An aspartate on a helix, flanked by small and nonpolar side chains, marks the site on the THUMP domain of the probable tRNA sulfurtransferase from Streptococcus pyogenes. The binder is a 122-residue nanobody. Every structure and every shift in binding described here is a computed prediction rather than an observation.

Target sequence: QPIVEALKLVFGVQALSPVYKLEKSVPLLVTAVQDIMTSLYRDGLTFKIATKRSDHAFELDSRELNSLLGGAVFEVLPNIQAQMKHPDVTLKVEIRDEAAYISYEE

Starting nanobody: EVQLLESGGGEVQPGGSLRLSCAASGFTSSNSDMSWYRQAPGKQREWVSTINFVGSAIYAESVKGRFTISRDNAKNTLYLQMSSLRAEDTAVYYCAKVRRLSPSEGSYSLSWGQGTLVTVKP

Backbone model:
């Protein structure tokens, strides 16, 4: 709802997606990614996970996070397709010193 | 009320095995992502393993190949089978459940058990 109201106030801006701020925790990231992708899913949807890690103390690097979170999506949406070029949805995950952030682009 | 009760900790020799249990109540564990964490003295709590609600498991690199997470849906119980134990595995082990406070706003938290101590003798 807040995103819809924001769009009504800004002309010429593409649809805005929320930014999810989470504790840096593997199970929270997995659950959140699954919830977001489930809410976006429609037959034929393609996606990719794009992770970025500025916090070097986090246990998983970007390659490990991409693999883990992508796998988590397939576990709940077995018919979804990953597509690295021009996906319908890019799910962006960023691990910073203070928190993890998730957003998406359609 | 969500309750998580760990058991199965104890002393073990290097190379030995233990099975930890986490009895869950106040929710159906098969509908939740469940995790094990551990905390060694003087260190931050670290993630060990997660089993998602569809039953797939993921592991921290330090325990991969040695630990197996599983659950018994009939008993509403989470397990951690630990083998090839090393001194660095000595820690209090915690069971954790993801709580969905407000998924549409990205609000999640963890519910924790009380912990069970695993000591691997040097």

Numbering runs sequentially along each chain, without an antibody scheme. The aspartate is target Asp35, which forms a salt bridge with the binder's Arg100 and a hydrogen bond with its Tyr108, both in CDR3. CDR2 lies against target Leu68, Glu75 and Val76, while the framework meets target Ser25, Val26 and Pro27. Each mutant is made from the reference, the best design so far, and compared with it.

## Mutant 1: all three loops

If Ser35→Pro/Phe53→Asp/Arg100→Tyr/Pro103→Asn is tested, it should come out behind the reference. Binder Ser35 and Pro103 only graze the target, but Phe53 rests on target Val76 and Arg100 pairs with target Asp35. The mutant cannot be placed reliably, so its contacts are unknown. Losing both a nonpolar contact and a charge pair is a plausible cause.

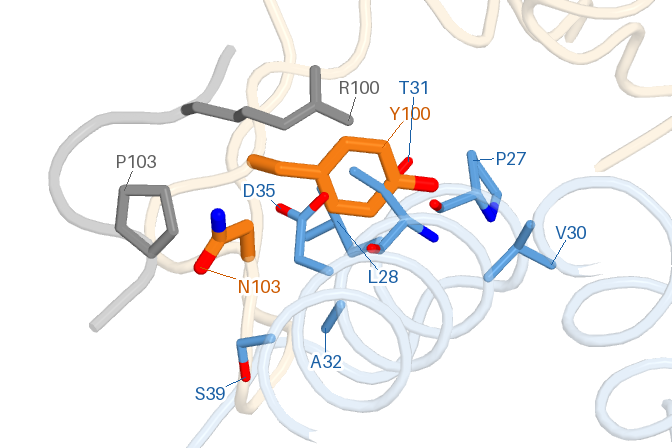
Arg100→Tyr/Pro103→Asn laid onto the reference pose near target Thr31 and Asp35, with old side chains gray, new ones orange and target residues blue. Throughout, dashed lines are the polar contacts of just the one model drawn; the discussion ignores those that don't recur across predictions.

## Mutant 2: two aromatics and a proline

With Phe53→Trp/Pro103→Ala/Tyr108→Val, the binder is predicted to grip the target less well. Binder Tyr108 lies across target Leu22, Thr31, Ala32 and Asp35. Valine has neither its reach nor its hydroxyl, which may explain the decline, although no dependable pose emerges and the other changes could contribute.

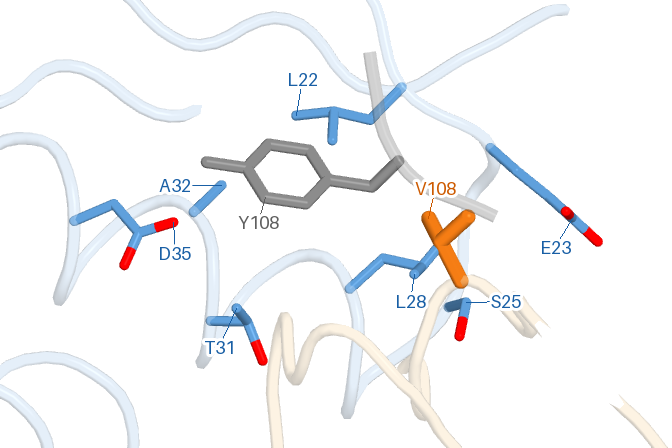
Tyr108→Val laid onto the reference pose among target Leu22, Thr31, Ala32 and Asp35.

## Mutant 3: position 53

Phe53→Asn, when placed in the reference, shifts predicted binding unfavorably. The CDR2 ring that covers target Val76 gives way to a small amide, and the pose becomes uncertain. Since the change stands alone, it suggests that this helix prefers a large, mostly nonpolar partner here.

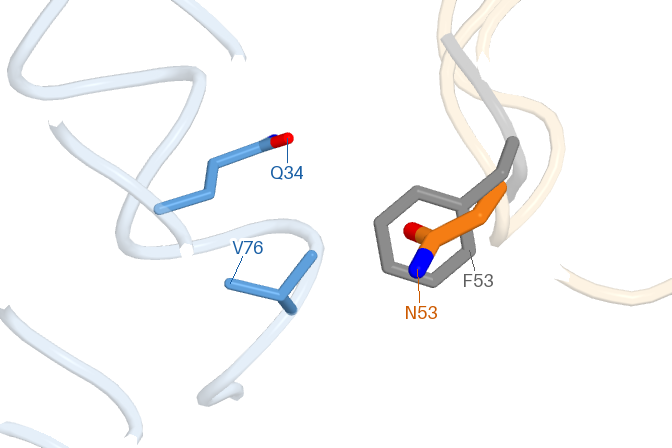
Phe53→Asn beside target Gln34 and Val76.

## Mutant 4: four polar residues

What Asp33→Tyr/Thr50→His/Arg100→Thr/Ser104→Leu does is reduce computed binding. In the reference, binder Asp33 hydrogen-bonds to target Thr31, while Thr50 and Ser104 make only glancing contact. Threonine at 100 cannot keep the salt bridge to target Asp35, but without a settled pose no single change can be blamed.

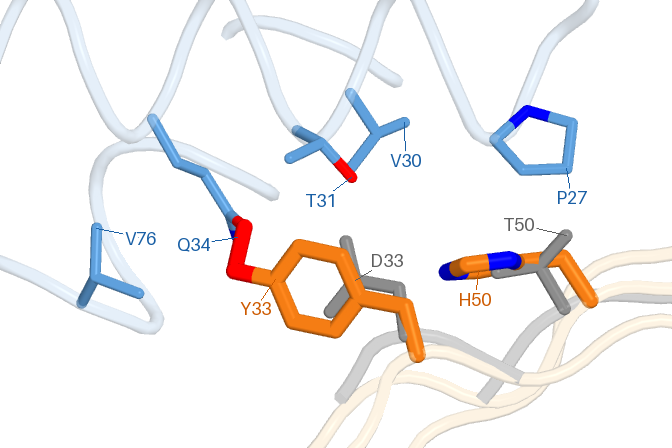
Asp33→Tyr/Thr50→His near target Pro27, Val30 and Thr31.

## Mutant 5: Phe53 and late CDR3

Applied to this binder, Phe53→Leu/Ser104→Met/Tyr108→Arg/Ser109→Phe is predicted to be detrimental. It removes the ring on target Val76 along with the ring over target Thr31 and Ala32. Enlarging two marginal serines apparently fails to compensate, though where the new side chains lie is unresolved.

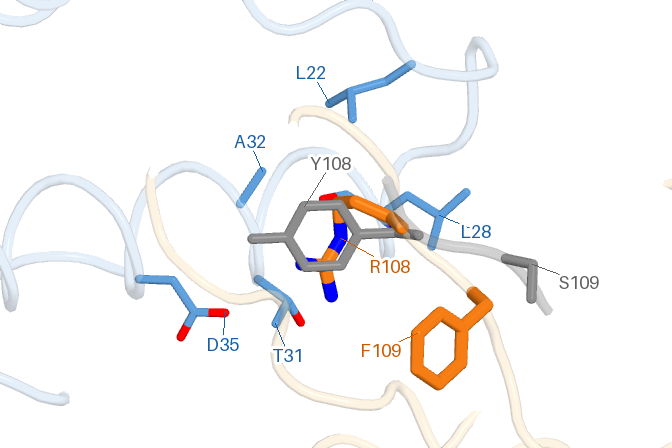
Tyr108→Arg/Ser109→Phe near target Leu22, Leu28 and Asp35.

## Mutant 6: position 108

Judged against the reference, Tyr108→Arg alone confers diminished predicted binding. Arginine might seem a natural partner for target Asp35, yet no convincing complex results. Tyrosine hydrogen-bonds to that acid while also covering target Leu22, Thr31 and Ala32, and a flexible, charged side chain probably cannot do both jobs.

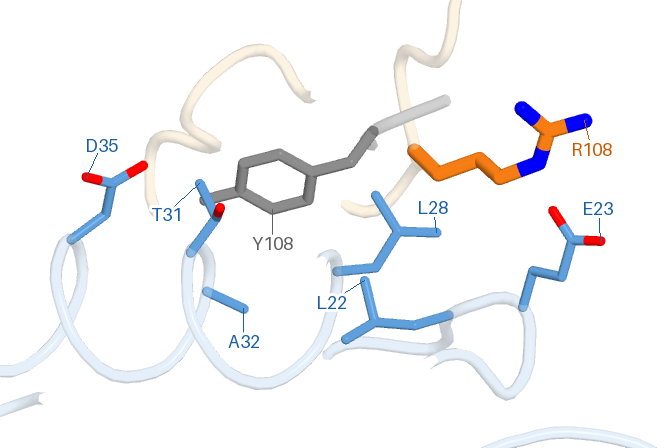
Tyr108→Arg among target Leu22, Thr31, Ala32 and Asp35.

## Mutant 7: CDR2 and early CDR3

Put to the test, Val54→Leu/Ile58→Phe/Arg99→Asn/Pro103→Ile should trail the reference. Binder Val54 and Ile58 sit against target Glu75 and Leu68, respectively, whereas Arg99 has no steady partner and Pro103 only skims the surface. The mutant's placement is uncertain, and the old contacts do not explain the result.

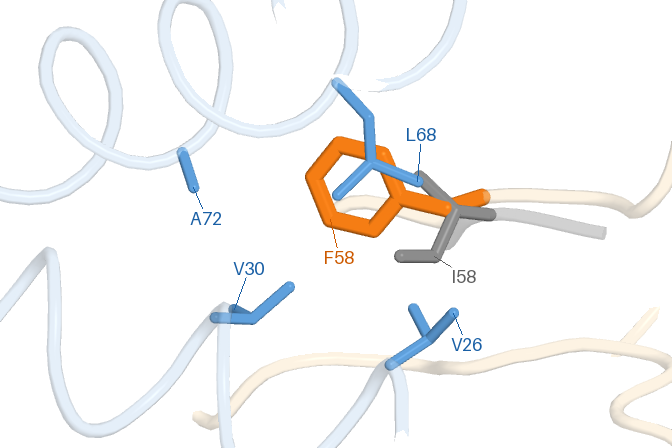
Ile58→Phe near target Val26, Val30, Leu68 and Ala72.

## Mutant 8: positions 56, 58 and 100

With Ser56→Arg/Ile58→Val/Arg100→Asn, the binder is expected to hold the target more weakly. The changes replace the serine that hydrogen-bonds to target Glu75, shorten the side chain on target Leu68 and remove the charge facing target Asp35. Any of these could matter, and no reliable pose shows whether the new arginine finds a partner.

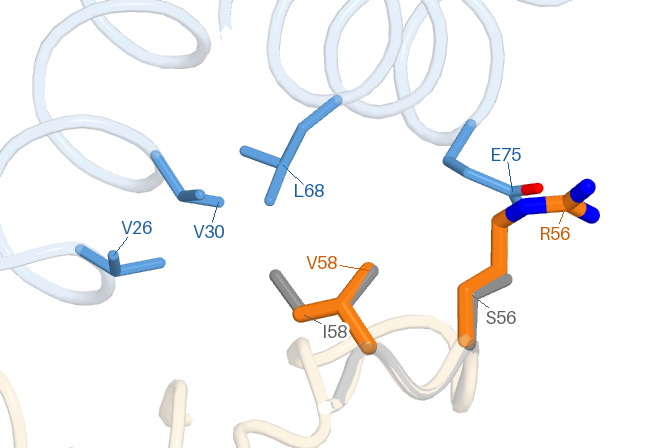
Ser56→Arg/Ile58→Val laid onto the reference pose near target Leu68 and Glu75.

## Mutant 9: three CDR3 positions

Introduced into the reference, Val98→Ile/Arg100→Gln/Glu105→Phe moves modelled binding unfavorably. Binder Val98 nestles against target Pro27, Leu28 and Thr31, while Glu105 merely brushes target Tyr20. The new geometry is undetermined, but isoleucine may crowd the valine's niche, and neutral glutamine gives up the salt bridge to target Asp35.

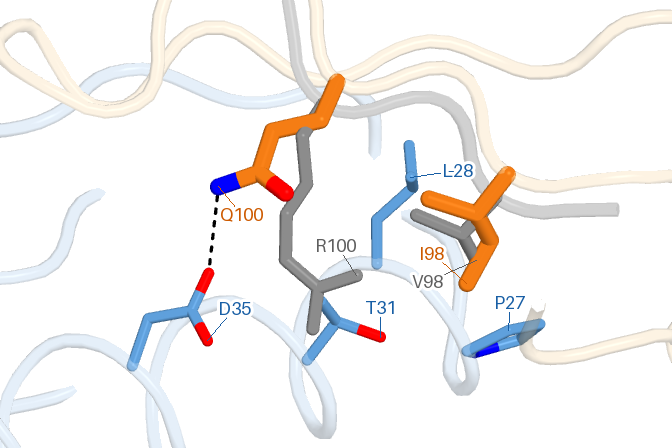
Val98→Ile/Arg100→Gln beside target Pro27, Leu28, Thr31 and Asp35.

## Mutant 10: position 106

What Gly106→Leu does is boost predicted binding. The CDR3 glycine hardly reaches target Tyr20, Lys21 and Leu22, whereas leucine settles against target Tyr20, Ala32 and Ile36. The gain probably comes from burying this nonpolar patch between strand and helix. Nearby, binder Tyr108 trades its packing against target Asp35 for packing against Leu28. The change is carried forward in a new reference.

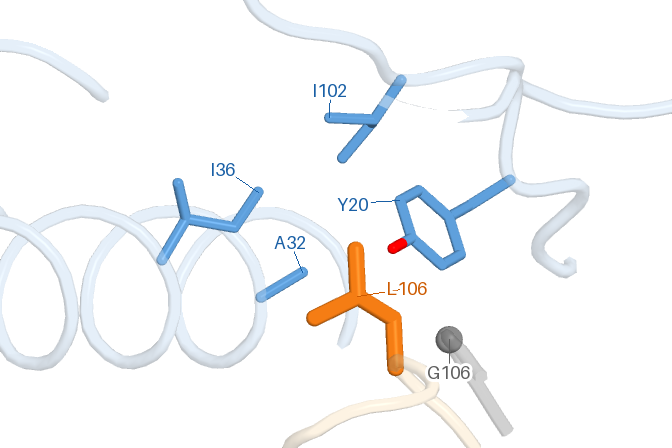
Gly106→Leu among target Tyr20, Ala32, Ile36 and Ile102.

## Mutant 11: one change in each loop

Applied to this binder, Asp33→Tyr/Ile58→Phe/Pro103→Arg is predicted to be beneficial. In the current reference, binder Asp33 only grazes target Val30 and Gln34. Tyrosine there leans on target Val30 and Glu75 and hydrogen-bonds to the latter. Binder Phe58 keeps isoleucine's contact with target Leu68, and Arg103 turns a faint touch on target Asp35 into a salt bridge.

Binder Trp47, Thr50 and Asn52 also gain packing, and binder Glu61 no longer sits close to the like charge of target Glu64. Removing an acid and adding a base plausibly suits this acidic surface, although no change is isolated. All three are kept. Two of them appear in mutants 4 and 7, both predicted to bind more weakly, so a losing combination need not condemn each member.

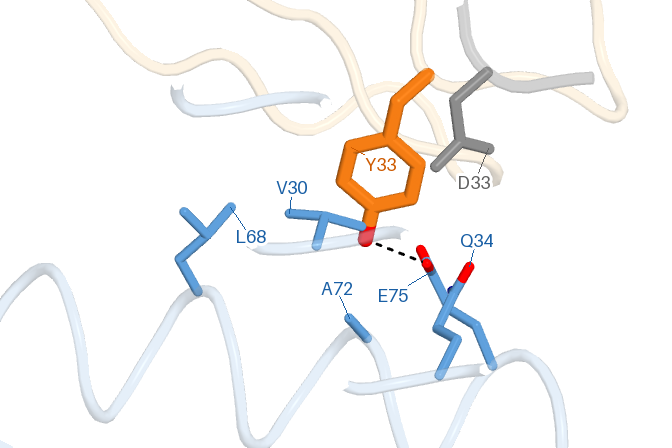
Asp33→Tyr near target Val30, Gln34 and Glu75.

## Mutant 12: a hydroxyl at 53

If Phe53→Tyr is tested, it should come out about level with the reference. Binder Phe53 now lies against target Glu75 and hydrogen-bonds to it through the backbone. Tyrosine keeps the packing without that bond. Together with the asparagine result, this suggests that the ring is the useful feature. The reference retains phenylalanine.

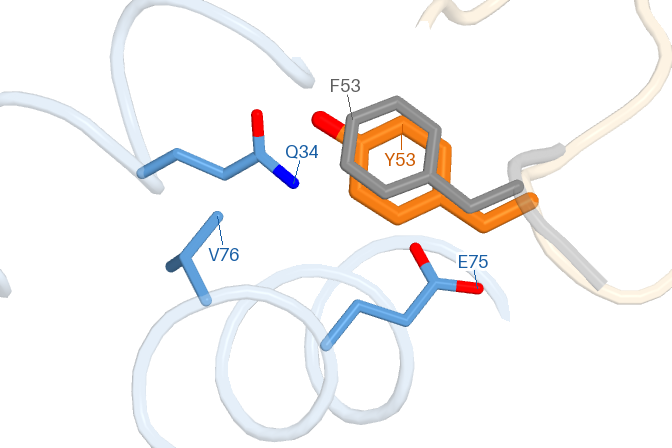
Phe53→Tyr beside target Gln34, Glu75 and Val76.

## Mutant 13: positions 56, 101 and 107

With Ser56→Ala/Leu101→Phe/Ser107→Asp, the binder's modelled grip weakens. None of these residues touches the target steadily in either the reference or the mutant. Elsewhere, binder Thr50 and Ala60 lose packing against target Val26 and Glu59, and Phe53 loses its backbone bond to target Glu75, though Leu110 gains contact with target Pro27. The effect seems indirect, perhaps acting through loop shape.

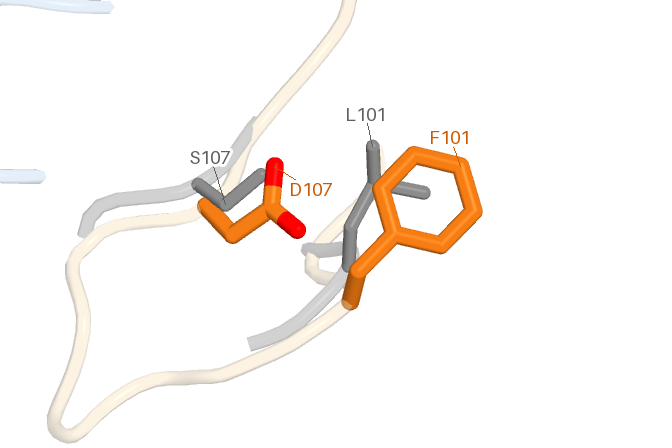
Leu101→Phe/Ser107→Asp, with no target residue near enough to be drawn.

## Mutant 14: positions 33, 52, 106 and 108

Tyr33→Gln/Asn52→Arg/Leu106→Phe/Tyr108→Ser, when placed in the reference, shifts predicted binding sharply for the worse. Binder Tyr33 and Asn52 hydrogen-bond to target Glu75, Leu106 covers target Tyr20 and Ile36, and Tyr108 bonds to target Asp35. No credible pose remains, probably because the hold on both helices is disturbed at once.

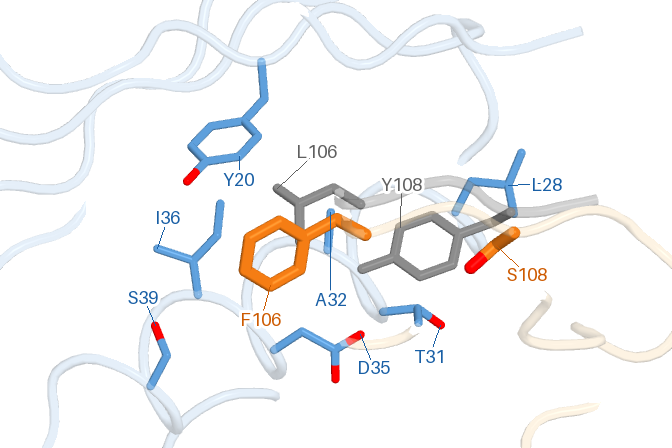
Leu106→Phe/Tyr108→Ser near target Tyr20, Ala32, Asp35 and Ile36.

## Mutant 15: position 98

What Val98→Gln does is greatly reduce computed binding. At the base of CDR3, valine fits against target Pro27, Leu28 and Thr31. Glutamine is longer, and its amide would likely shed water there without finding good hydrogen-bond partners. This single change is enough to leave the binder without a well-defined placement.

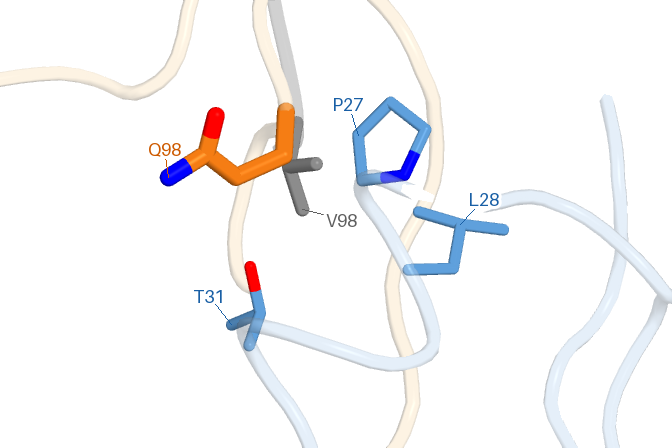
Val98→Gln beside target Pro27, Leu28 and Thr31.

## Mutant 16: pairs in CDR2 and CDR3

Applied to this binder, Thr50→Asn/Phe53→Tyr/Val98→Ile/Leu106→Gln is predicted to be severely detrimental. The new contacts cannot be assigned. Tyrosine at 53 is tolerated alone, so suspicion falls on the others: an amide facing target Tyr20 and Ile36, another facing target Val26, and extra bulk beside target Pro27.

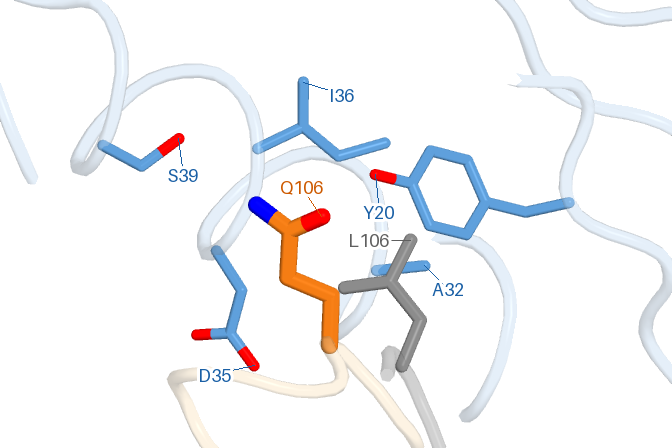
Leu106→Gln laid onto the reference pose near target Tyr20, Ala32 and Ile36.

## Mutant 17: positions 33, 53, 103 and 109

Judged against the reference, Tyr33→Ile/Phe53→Lys/Arg103→Asn/Ser109→Phe confers much diminished binding in the prediction. The binder gives up its rings against target Glu75 and the Arg103 salt bridge to target Asp35, while Ser109 has only a light touch on target Leu28 to lose. These losses could account for the fall, but the pose is too uncertain to separate them.

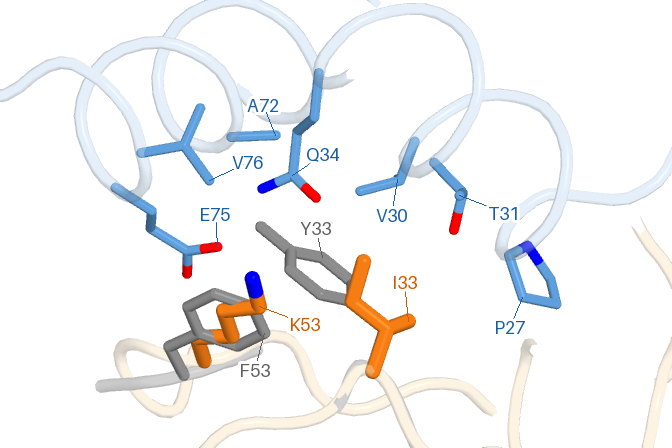
Tyr33→Ile/Phe53→Lys near target Val30, Glu75 and Val76.

## Mutant 18: positions 54, 56, 107 and 110

If Val54→Arg/Ser56→Ala/Ser107→Asp/Leu110→Tyr is tested, it should come out ahead of the reference. In CDR3, Tyr110 preserves leucine's contact with target Leu28 and adds hydrogen bonds to the target's loop residues Glu23 and Ser25. Binder Arg54 only skirts target Gly71, Phe74 and Glu75, and Ala56 and Asp107 make no steady contact.

Binder Glu46 is no longer close to the like charge of target Glu59, while Tyr108 loses its packing against target Leu22. The new tyrosine offers the most direct explanation, though it is not tested alone. All four changes are kept.

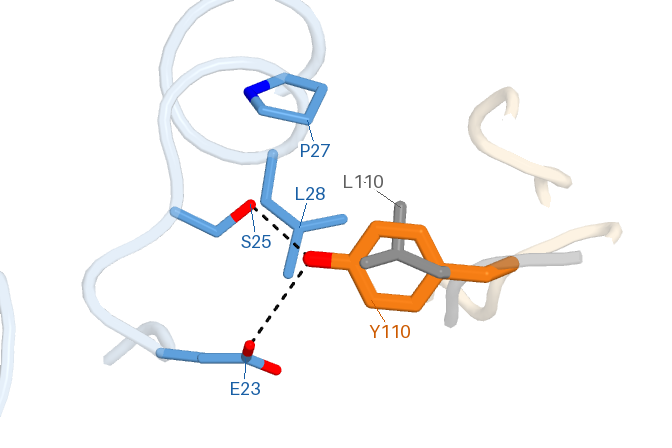
Leu110→Tyr beside target Glu23, Ser25, Pro27 and Leu28.

## What the target wants

Mutant 18 is the best design overall and is predicted to bind far better than the starting nanobody. It carries Asp33→Tyr/Val54→Arg/Ser56→Ala/Ile58→Phe/Pro103→Arg/Gly106→Leu/Ser107→Asp/Leu110→Tyr.

Final sequence: EVQLLESGGGEVQPGGSLRLSCAASGFTSSNSYMSWYRQAPGKQREWVSTINFRGAAFYAESVKGRFTISRDNAKNTLYLQMSSLRAEDTAVYYCAKVRRLSRSELDYSYSWGQGTLVTVKP

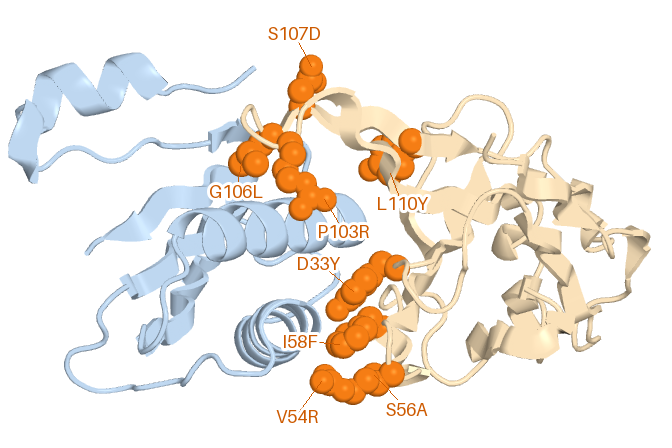
The whole final complex, with the target pale blue, the binder pale orange and side chains that differ from the start as orange spheres.

The predictions favor a CDR3 that covers the nonpolar surface beside target Asp35 while satisfying the acid itself. Single changes give the firmest support: a compact valine at binder position 98, a leucine at 106 reaching target Tyr20 and Ile36, and a tyrosine at 108 combining packing with a hydrogen bond. Arginines at 100 and 103 supply the countercharge, although they are varied only alongside other changes.

Around target Glu75, the favored binder has an aromatic ring at 53 and hydrogen-bond donors in Tyr33 and Asn52, with Phe58 covering target Leu68 nearby. Binder Tyr37 and Tyr110 bond to the target loop at Ser25, while Trp47 and Thr50 rest on target Val26.

The predictions argue against asparagine at binder position 53, glutamine at 98 and arginine at 108 and, less directly, against a polar residue at 106 or the loss of either arginine facing target Asp35. Positive charge appears to suit this acidic site where it adds to the nonpolar fit without replacing it.